# Substitutions in a Minibinder Against HesB

Our target is the Fe-S cluster assembly protein HesB, from a Chloroflexota bacterium.

Target sequence: MGNPEMYVDLAPEFTDAGTPVIKFTNDDDANELLANDPNALLIAIVLDQQISTTKAFSGPRDLKQRLGHLDPAQIAEMDEEEFLTIFREKPAIHRFPASMGKRVQAACAMVRDEFENNAENIWDNQPDAKTIMKRLGGVPGVGPAKQKIAILLLARYYGMDIPGWRDVIPVELPD

Starting binder: MKKFTKEEKKIYMKKLEELIEKAKDEKEEEKLKALLFALMLSNDEKFAEEVYDKVMKVLNSYQ

Structure prediction before any mutation:
Amino acid sequence: MGNPEMYVDLAPEFTDAGTPVIKFTNDDDANELLANDPNALLIAIVLDQQISTTKAFSGPRDLKQRLGHLDPAQIAEMDEEEFLTIFREKPAIHRFPASMGKRVQAACAMVRDEFENNAENIWDNQPDAKTIMKRLGGVPGVGPAKQKIAILLLARYYGMDIPGWRDVIPVELPD
Amino acid sequence: MKKFTKEEKKIYMKKLEELIEKAKDEKEEEKLKALLFALMLSNDEKFAEEVYDKVMKVLNSYQ
Repeated sequence: MGNPEMYVDLAPEFTDAGTPVIKFTNDDDANELLANDPNALLIAIVLDQQISTTKAFSGPRDLKQRLGHLDPAQIAEMDEEEFLTIFREKPAIHRFPASMGKRVQAACAMVRDEFENNAENIWDNQPDAKTIMKRLGGVPGVGPAKQKIAILLLARYYGMDIPGWRDVIPVELPD
Repeated sequence: MKKFTKEEKKIYMKKLEELIEKAKDEKEEEKLKALLFALMLSNDEKFAEEVYDKVMKVLNSYQ
């Protein structure tokens, strides 16, 4: 289930139609959603803390199954407690559903208000890495490390031309 | 500069995942996850050399 061998060499791979081949999870439906829906990718990045990366990256598919959509405006406008109830349905999307659900709703509100309801607009039209990181920093809980993870994914795995991505070198030593 | 073999990637990704599970706070966890993603995506020769040095320094600091 989160087999490290699946992730060992995630060189960019694309279908004949130009869609990225995603292999973050053992679930083909979750992987296809991440390949095709920028809103799902953003939500996965938000969820990727205090749980395994595999669980975080499966979360958008689970959420979509429960809601019937991943529309940012609808998520942002949903009653908070009703949304958290969906996060808590077994299997829970996150071990800390109250804080993470609020962060997902906040991320969706930013996409609705600042990016025309499409997370792709955060990184589309080839802004440089620094600009993308600044935009992502508007989401609660998306600090410098998560911003760098996003740049690495977009540039190296999704194959996007992102000026300045090479200056994104992960991690100082932990304390 | 050296880069990871396929077998080394498997070993060091597993070690990073173990450190992530033991991270003392969200800041340490996030830094280690960023390094894990860099290791997973280090197929470009120049980038791979940079990642190798950082991964080895981090792993050695936990010994």

Every structure and binding effect here comes from computation rather than measurement.

## Trial 1: A34D

With A34D, the binder is predicted to bind the target far less avidly. Ala34, on the binder's second helix, rests against the target's Ile149, and with aspartate there the binder cannot be placed reliably. The likely problem is the cost of stripping water from a charged group to press it against a hydrocarbon side chain. The starting binder remains our working design.

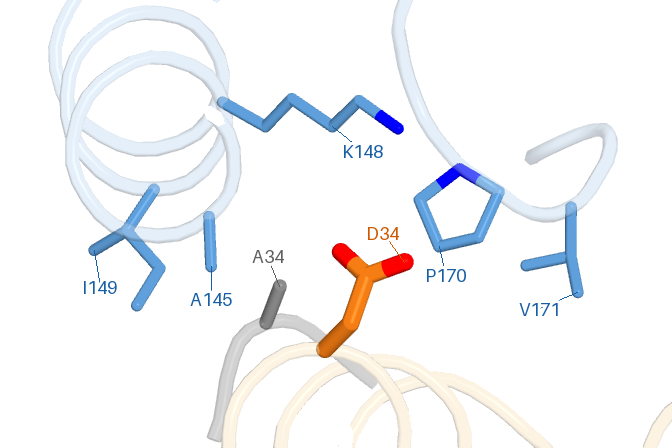
A34D, with the old side chain in gray, the new one in orange, and target residues including Ala145 and Ile149 in blue. These views use one predicted model apiece and draw its polar contacts as dashes; the text counts only contacts that most of the models share.

## Trial 2: K24M and D44L

K24M and D44L, when placed in the working design, shift predicted binding unfavorably. Both sit in binder loops, where Lys24 just brushes the target's Asp175 and Asp44 just brushes its Arg156. Neither replacement holds a lasting contact, and the binder docks differently. Perhaps those loose pairings of opposite charges help orient it, though we cannot separate the two effects. We keep neither substitution.

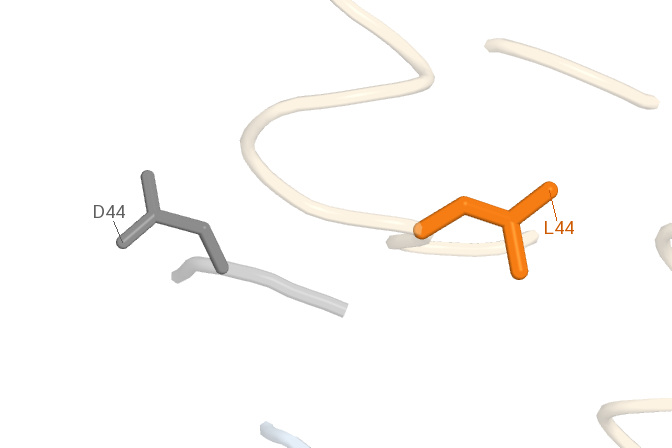
D44L, with the old binder laid onto the new pose and no target residue near enough to draw.

## Trial 3: K9E

Against this target, the K9E variant is modelled as a far worse binder than the working design. Lys9, on the binder's first helix, lies against the target's Val8; with glutamate, no convincing complex emerges. That contact alone hardly explains the loss, but the next target residue is Asp9, which may repel a new negative charge. Lysine stays.

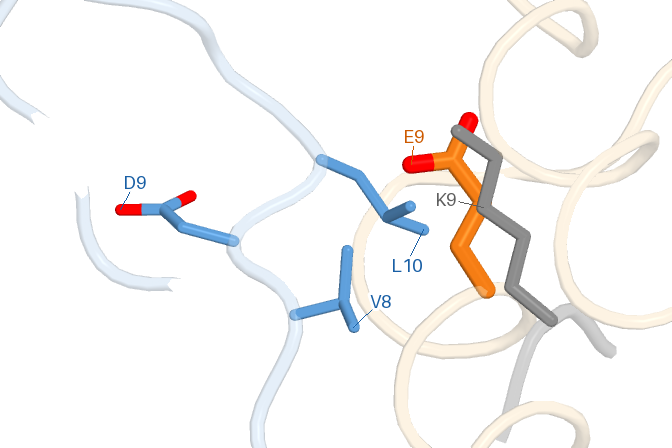
K9E beside the target's Val8, Asp9 and Leu10.

## Trial 4: E29D and K54Q

Our note on E29D with K54Q is that the pair makes the binder bind worse in the prediction. On the second helix, Asp29 does what Glu29 does, touching the target's Gln49 and Gln50 and hydrogen bonding to the latter's backbone. On the third helix, Lys54 leans on the target's Ile169, whereas Gln54 only skims its residues Val171 through Leu173.

The binder also slides, gaining contacts with the target's Gln50, Ile51 and Arg95. Meanwhile its Ala34 leaves the target's Ile149, and its Phe37 leaves the target's Thr53 and Phe57. That lost packing may be the cost, and either substitution could cause it. We drop both.

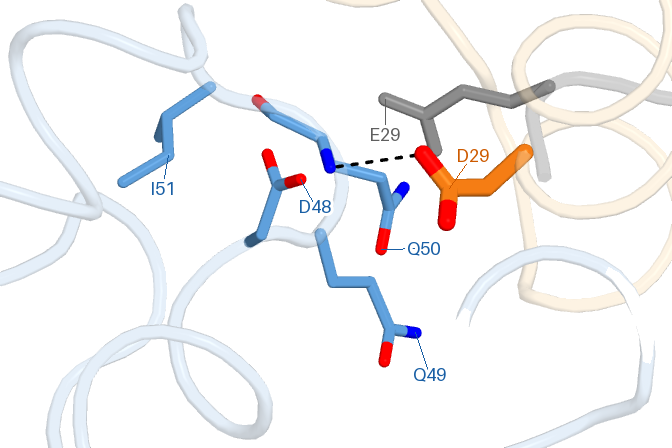
E29D beside the target's Asp48, Gln49, Gln50 and Ile51.

## Trial 5: K31R and F37D

We build the K31R and F37D variant from the working design, and it is computed to be by far the weaker binder. Both positions are on the second helix. Lys31 only grazes the target, but Phe37 nestles among the target's Thr53, Phe57, Ile149 and Leu153. The variant finds no dependable docking position. A charge in that largely hydrophobic pocket is the natural suspect, although this trial does not isolate it. Neither substitution goes forward.

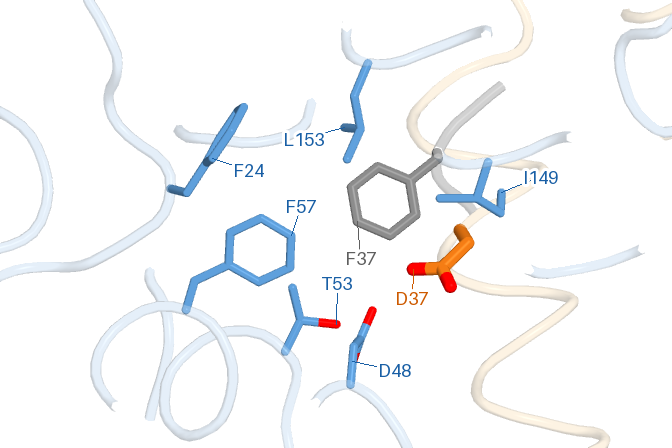
F37D among target residues including Thr53, Phe57, Ile149 and Leu153.

## Trial 6: K33E and M40L

The predicted verdict on K33E with M40L is greatly reduced binding. On the binder's second helix, Lys33 forms a salt bridge with the target's Asp48 and a hydrogen bond to its Ile51 backbone. The binder's Met40 sits against the target's Tyr7 and Leu10, bonding to Leu10 backbone to backbone. After the substitutions, the binder's placement is uncertain. Glutamate would plausibly repel Asp48, and branched leucine may fit less well than flexible methionine. We discard the pair.

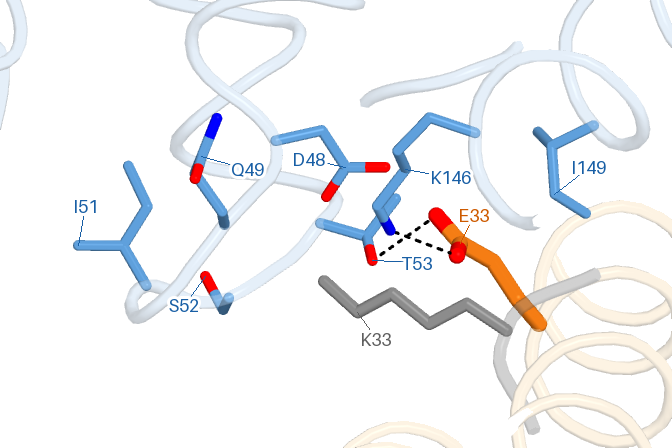
K33E near target residues including Asp48, Ile51 and Thr53.

## Trial 7: K31Q and N43Y

With K31Q and N43Y, the binder is expected to bind more avidly. Gln31, on the second helix, stays at the fringe of the interface, much like the lysine. In the loop after that helix, Asn43 touches only the target's Ala11, while Tyr43 spreads across its Leu10, Ala11, Pro12 and Arg156 and hydrogen bonds to the Arg156 backbone.

Elsewhere, the binder's Leu36 reaches the target's Met1, its Phe37 reaches the target's Phe24, and its Leu41 backbone bonds to the target's Arg156. A broad ring tipped with a hydroxyl seems well suited to this surface, but the credit belongs to the pair. Both enter the working design.

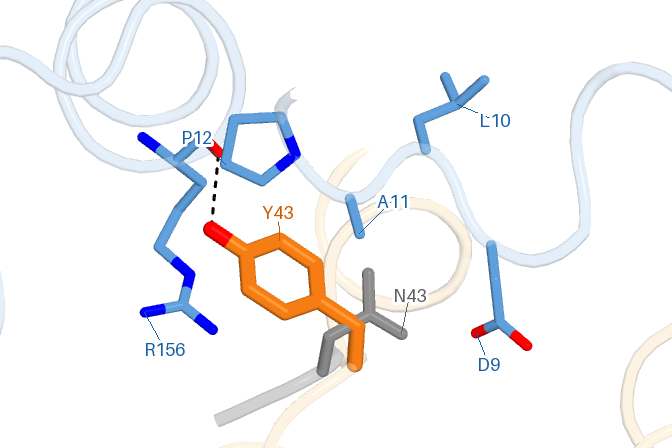
N43Y beside the target's Asp9, Leu10, Ala11, Pro12 and Arg156.

## Trial 8: F37E

F37E, placed in this working design, shifts modelled binding sharply for the worse. The binder's Glu37 still touches the target's Ile149 and hydrogen bonds to its Thr53, but it gives up the ring's contacts with the target's Phe24, Phe57 and Leu153, and lies near the like charge of its Asp48. The binder shifts and loses packing elsewhere. Here position 37 is tested alone, and we can infer that a hydrogen bond is poor payment for a vacated hydrophobic pocket. Phenylalanine stays.

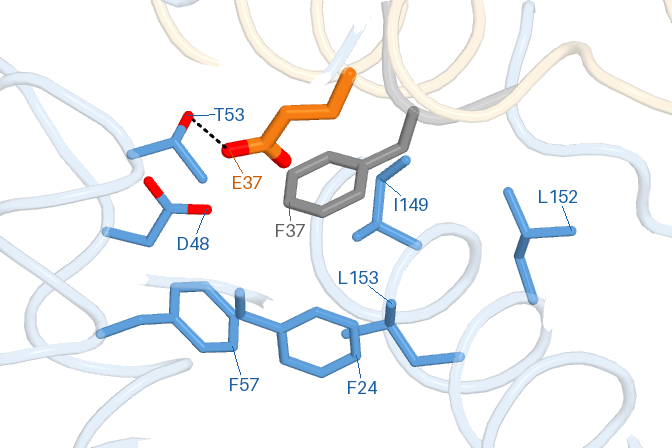
F37E among target residues including Phe24, Asp48, Thr53 and Ile149.

## Trial 9: E29L

As for E29L, the variant is predicted to be a much worse binder than the working design. The binder's Glu29 lies along the target's Gln49 and Gln50, hydrogen bonding to the Gln50 backbone; with leucine, we get no trustworthy arrangement. Leucine's side chain cannot make that bond, which aspartate preserves in trial 4, so this patch probably needs a polar partner. We retain glutamate.

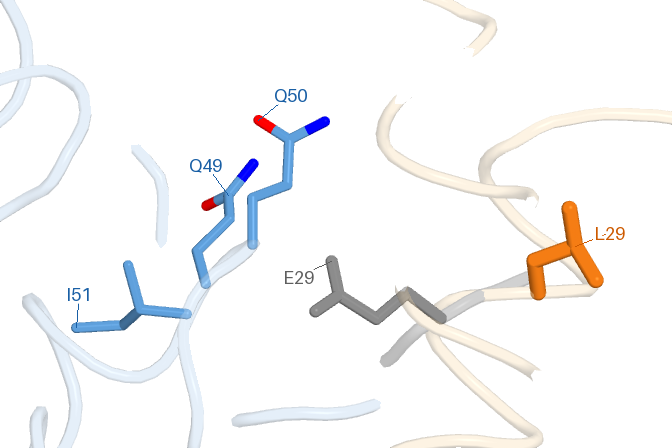
E29L beside the target's Gln49, Gln50 and Ile51.

## Trial 10: K46E and K54F

K46E and K54F together make the binder bind better, by computation. Both are on the third helix. Lys46 holds a positive charge close to the target's Arg166, and Glu46 turns that encounter into a salt bridge. The binder's Lys54, by now against the target's Pro170 and Val171, gives way to a ring resting on Pro170. Relieved repulsion and aromatic packing on proline could each contribute. We carry both forward.

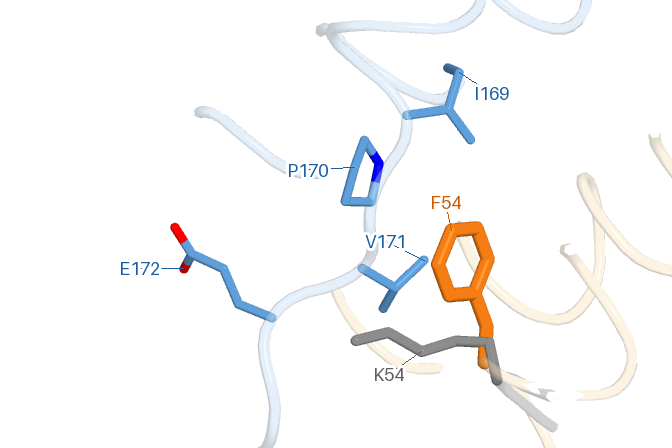
K54F beside the target's Ile169, Pro170, Val171 and Glu172.

## Trial 11: E30Q

The E30Q variant, built from that working design, is the stronger binder in the prediction. On the second helix, Glu30 lies against the target's Gln49 and Lys146. Gln30 stays against Lys146 and hydrogen bonds both to it and to the target's Asp48 backbone. An amide can donate hydrogen bonds as well as accept them, and shedding a negative charge near Asp48 may also help. Gln30 joins the working design.

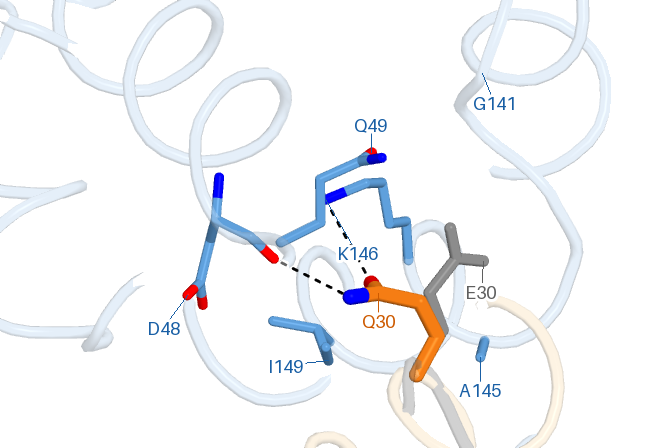
E30Q among target residues including Asp48, Gln49 and Lys146.

## Trial 12: E50A

The computed verdict on E50A is reduced binding. Glu50, on the binder's third helix, forms a salt bridge with the target's Arg166, while alanine makes no persistent contact. Hydrogen bonds rearrange elsewhere too, with the binder's Gln30 switching partners. The lost charge pair is the simplest explanation, and we keep Glu50.

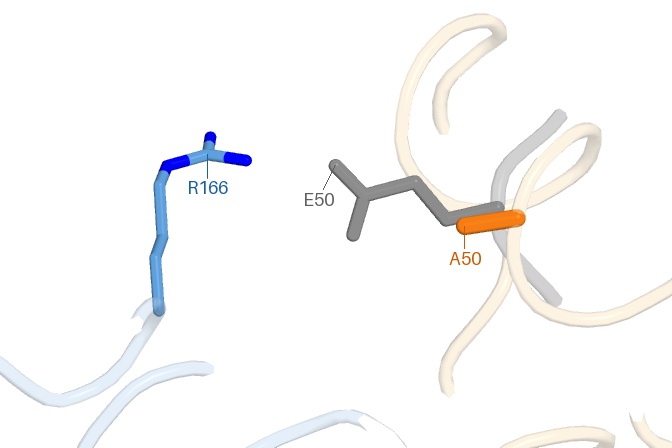
E50A with the target's Arg166.

## Trial 13: Y43N and F54K

With Y43N and F54K, which restore the starting residues, we expect the binder to bind far less avidly. In its loop, Asn43 loses the tyrosine's hold on the target's Asp9 through Pro12 and Arg156. Its Phe54 rests on the target's Pro170, but Lys54 turns up against the target's Glu5, Tyr7 and Val8, because the whole binder sits differently. One or both rings apparently help fix the orientation, so both stay.

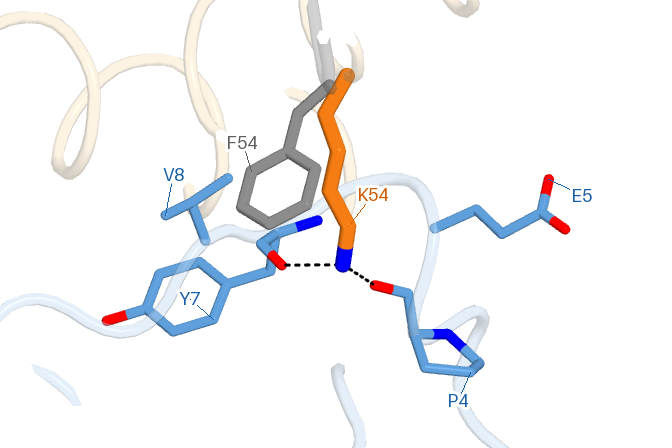
F54K near the target's Pro4, Glu5, Tyr7 and Val8, with the old binder laid onto the new pose.

## Trial 14: Q31L and E50Y

Putting Q31L and E50Y into the working design moves predicted binding the unfavorable way. The binder's position 31 trades a hydrogen bond to the target's Glu172 for packing against its Ala145, Val171 and Pro174. The binder's Tyr50 loses the salt bridge and scarcely reaches the target's Arg166, and hydrogen bonds disappear elsewhere. The result fits a need for Glu50, but leaves the effect of Leu31 alone unknown. We take neither.

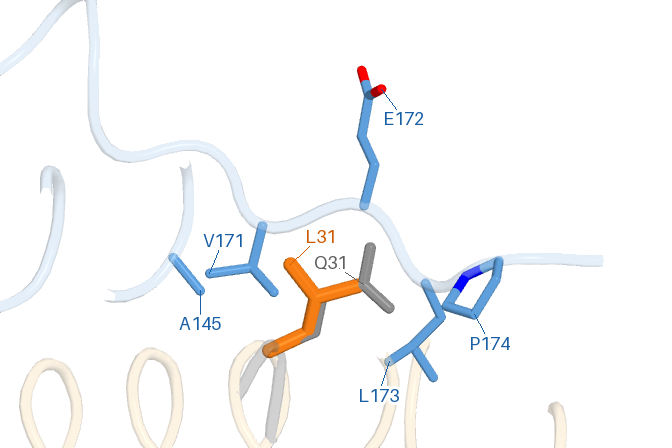
Q31L among target residues including Ala145, Val171, Glu172 and Pro174.

## Trial 15: F37M and D44F

Toward the target, the F37M and D44F variant is modelled as a far poorer binder than the working design. Of the pocket contacts, the binder's Met37 retains only the target's Ile149. In the binder's loop, Asp44 by now forms a salt bridge with the target's Arg156, which Phe44 merely lies against. The binder shifts, and its first helix loses contacts with the target's Glu5 and Val8. Hydrophobicity alone may not suffice at position 37, though the missing salt bridge could matter too. Both are set aside.

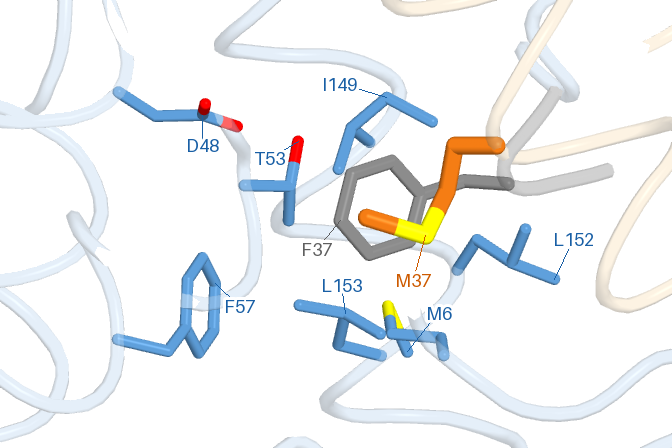
F37M among target residues including Thr53, Phe57, Ile149 and Leu153.

## Trial 16: E26Y and K27E

For E26Y with K27E, the prediction is that they make the binder bind far worse. Early in the second helix, Glu26 hydrogen bonds to the target's Gln49 and forms a salt bridge with its Arg103, while the binder's Lys27 has no regular partner on the target. The variant yields no well-defined complex. Losing the glutamate's interactions is a plausible cause, but we cannot rule out the neighboring charge reversal. The working design stands.

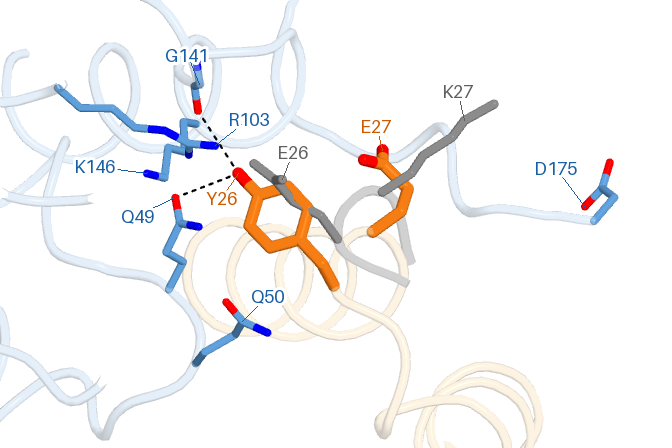
E26Y and K27E near target residues including Gln49, Arg103 and Asp175.

## The design with E30Q, K31Q, N43Y, K46E and K54F

Our best design is the one from trial 11. It has a confidently modelled interface and is predicted to bind far better than the start.

Final binder: MKKFTKEEKKIYMKKLEELIEKAKDEKEEQQLKALLFALMLSYDEEFAEEVYDFVMKVLNSYQ

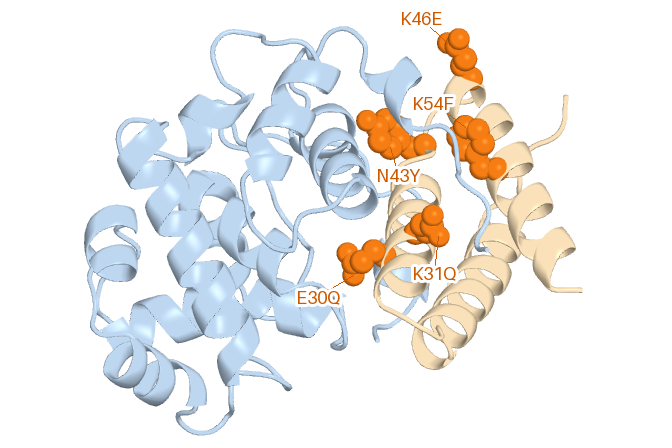
The whole final complex, with the target in pale blue, the binder in pale orange, and side chains that differ from the start as orange spheres.

So what does this target want? At the center, the predictions favor nonpolar side chains on the binder's second helix: phenylalanine at 37 for the pocket around the target's Phe57 and Leu153, and alanine at 34 against its Ile149. The binder's Met40, Leu41 and Phe47 extend that packing, though none is tested alone. Aromatic rings at binder positions 43 and 54 are also favored, on the evidence of paired substitutions.

Around that center, the predictions favor matched polar groups. On the binder, that means Glu29 and Gln30 for hydrogen bonds to the target's backbone, and lysines at 9 and 33 facing the target's Asp9 and Asp48. It also means acids at 26 for the target's Arg103, at 44 for its Arg156, and at 46 and 50 for its Arg166. What they advise us to avoid is putting acids in the hydrophobic center, reversing matched charges, and trading these polar contacts for nonpolar side chains.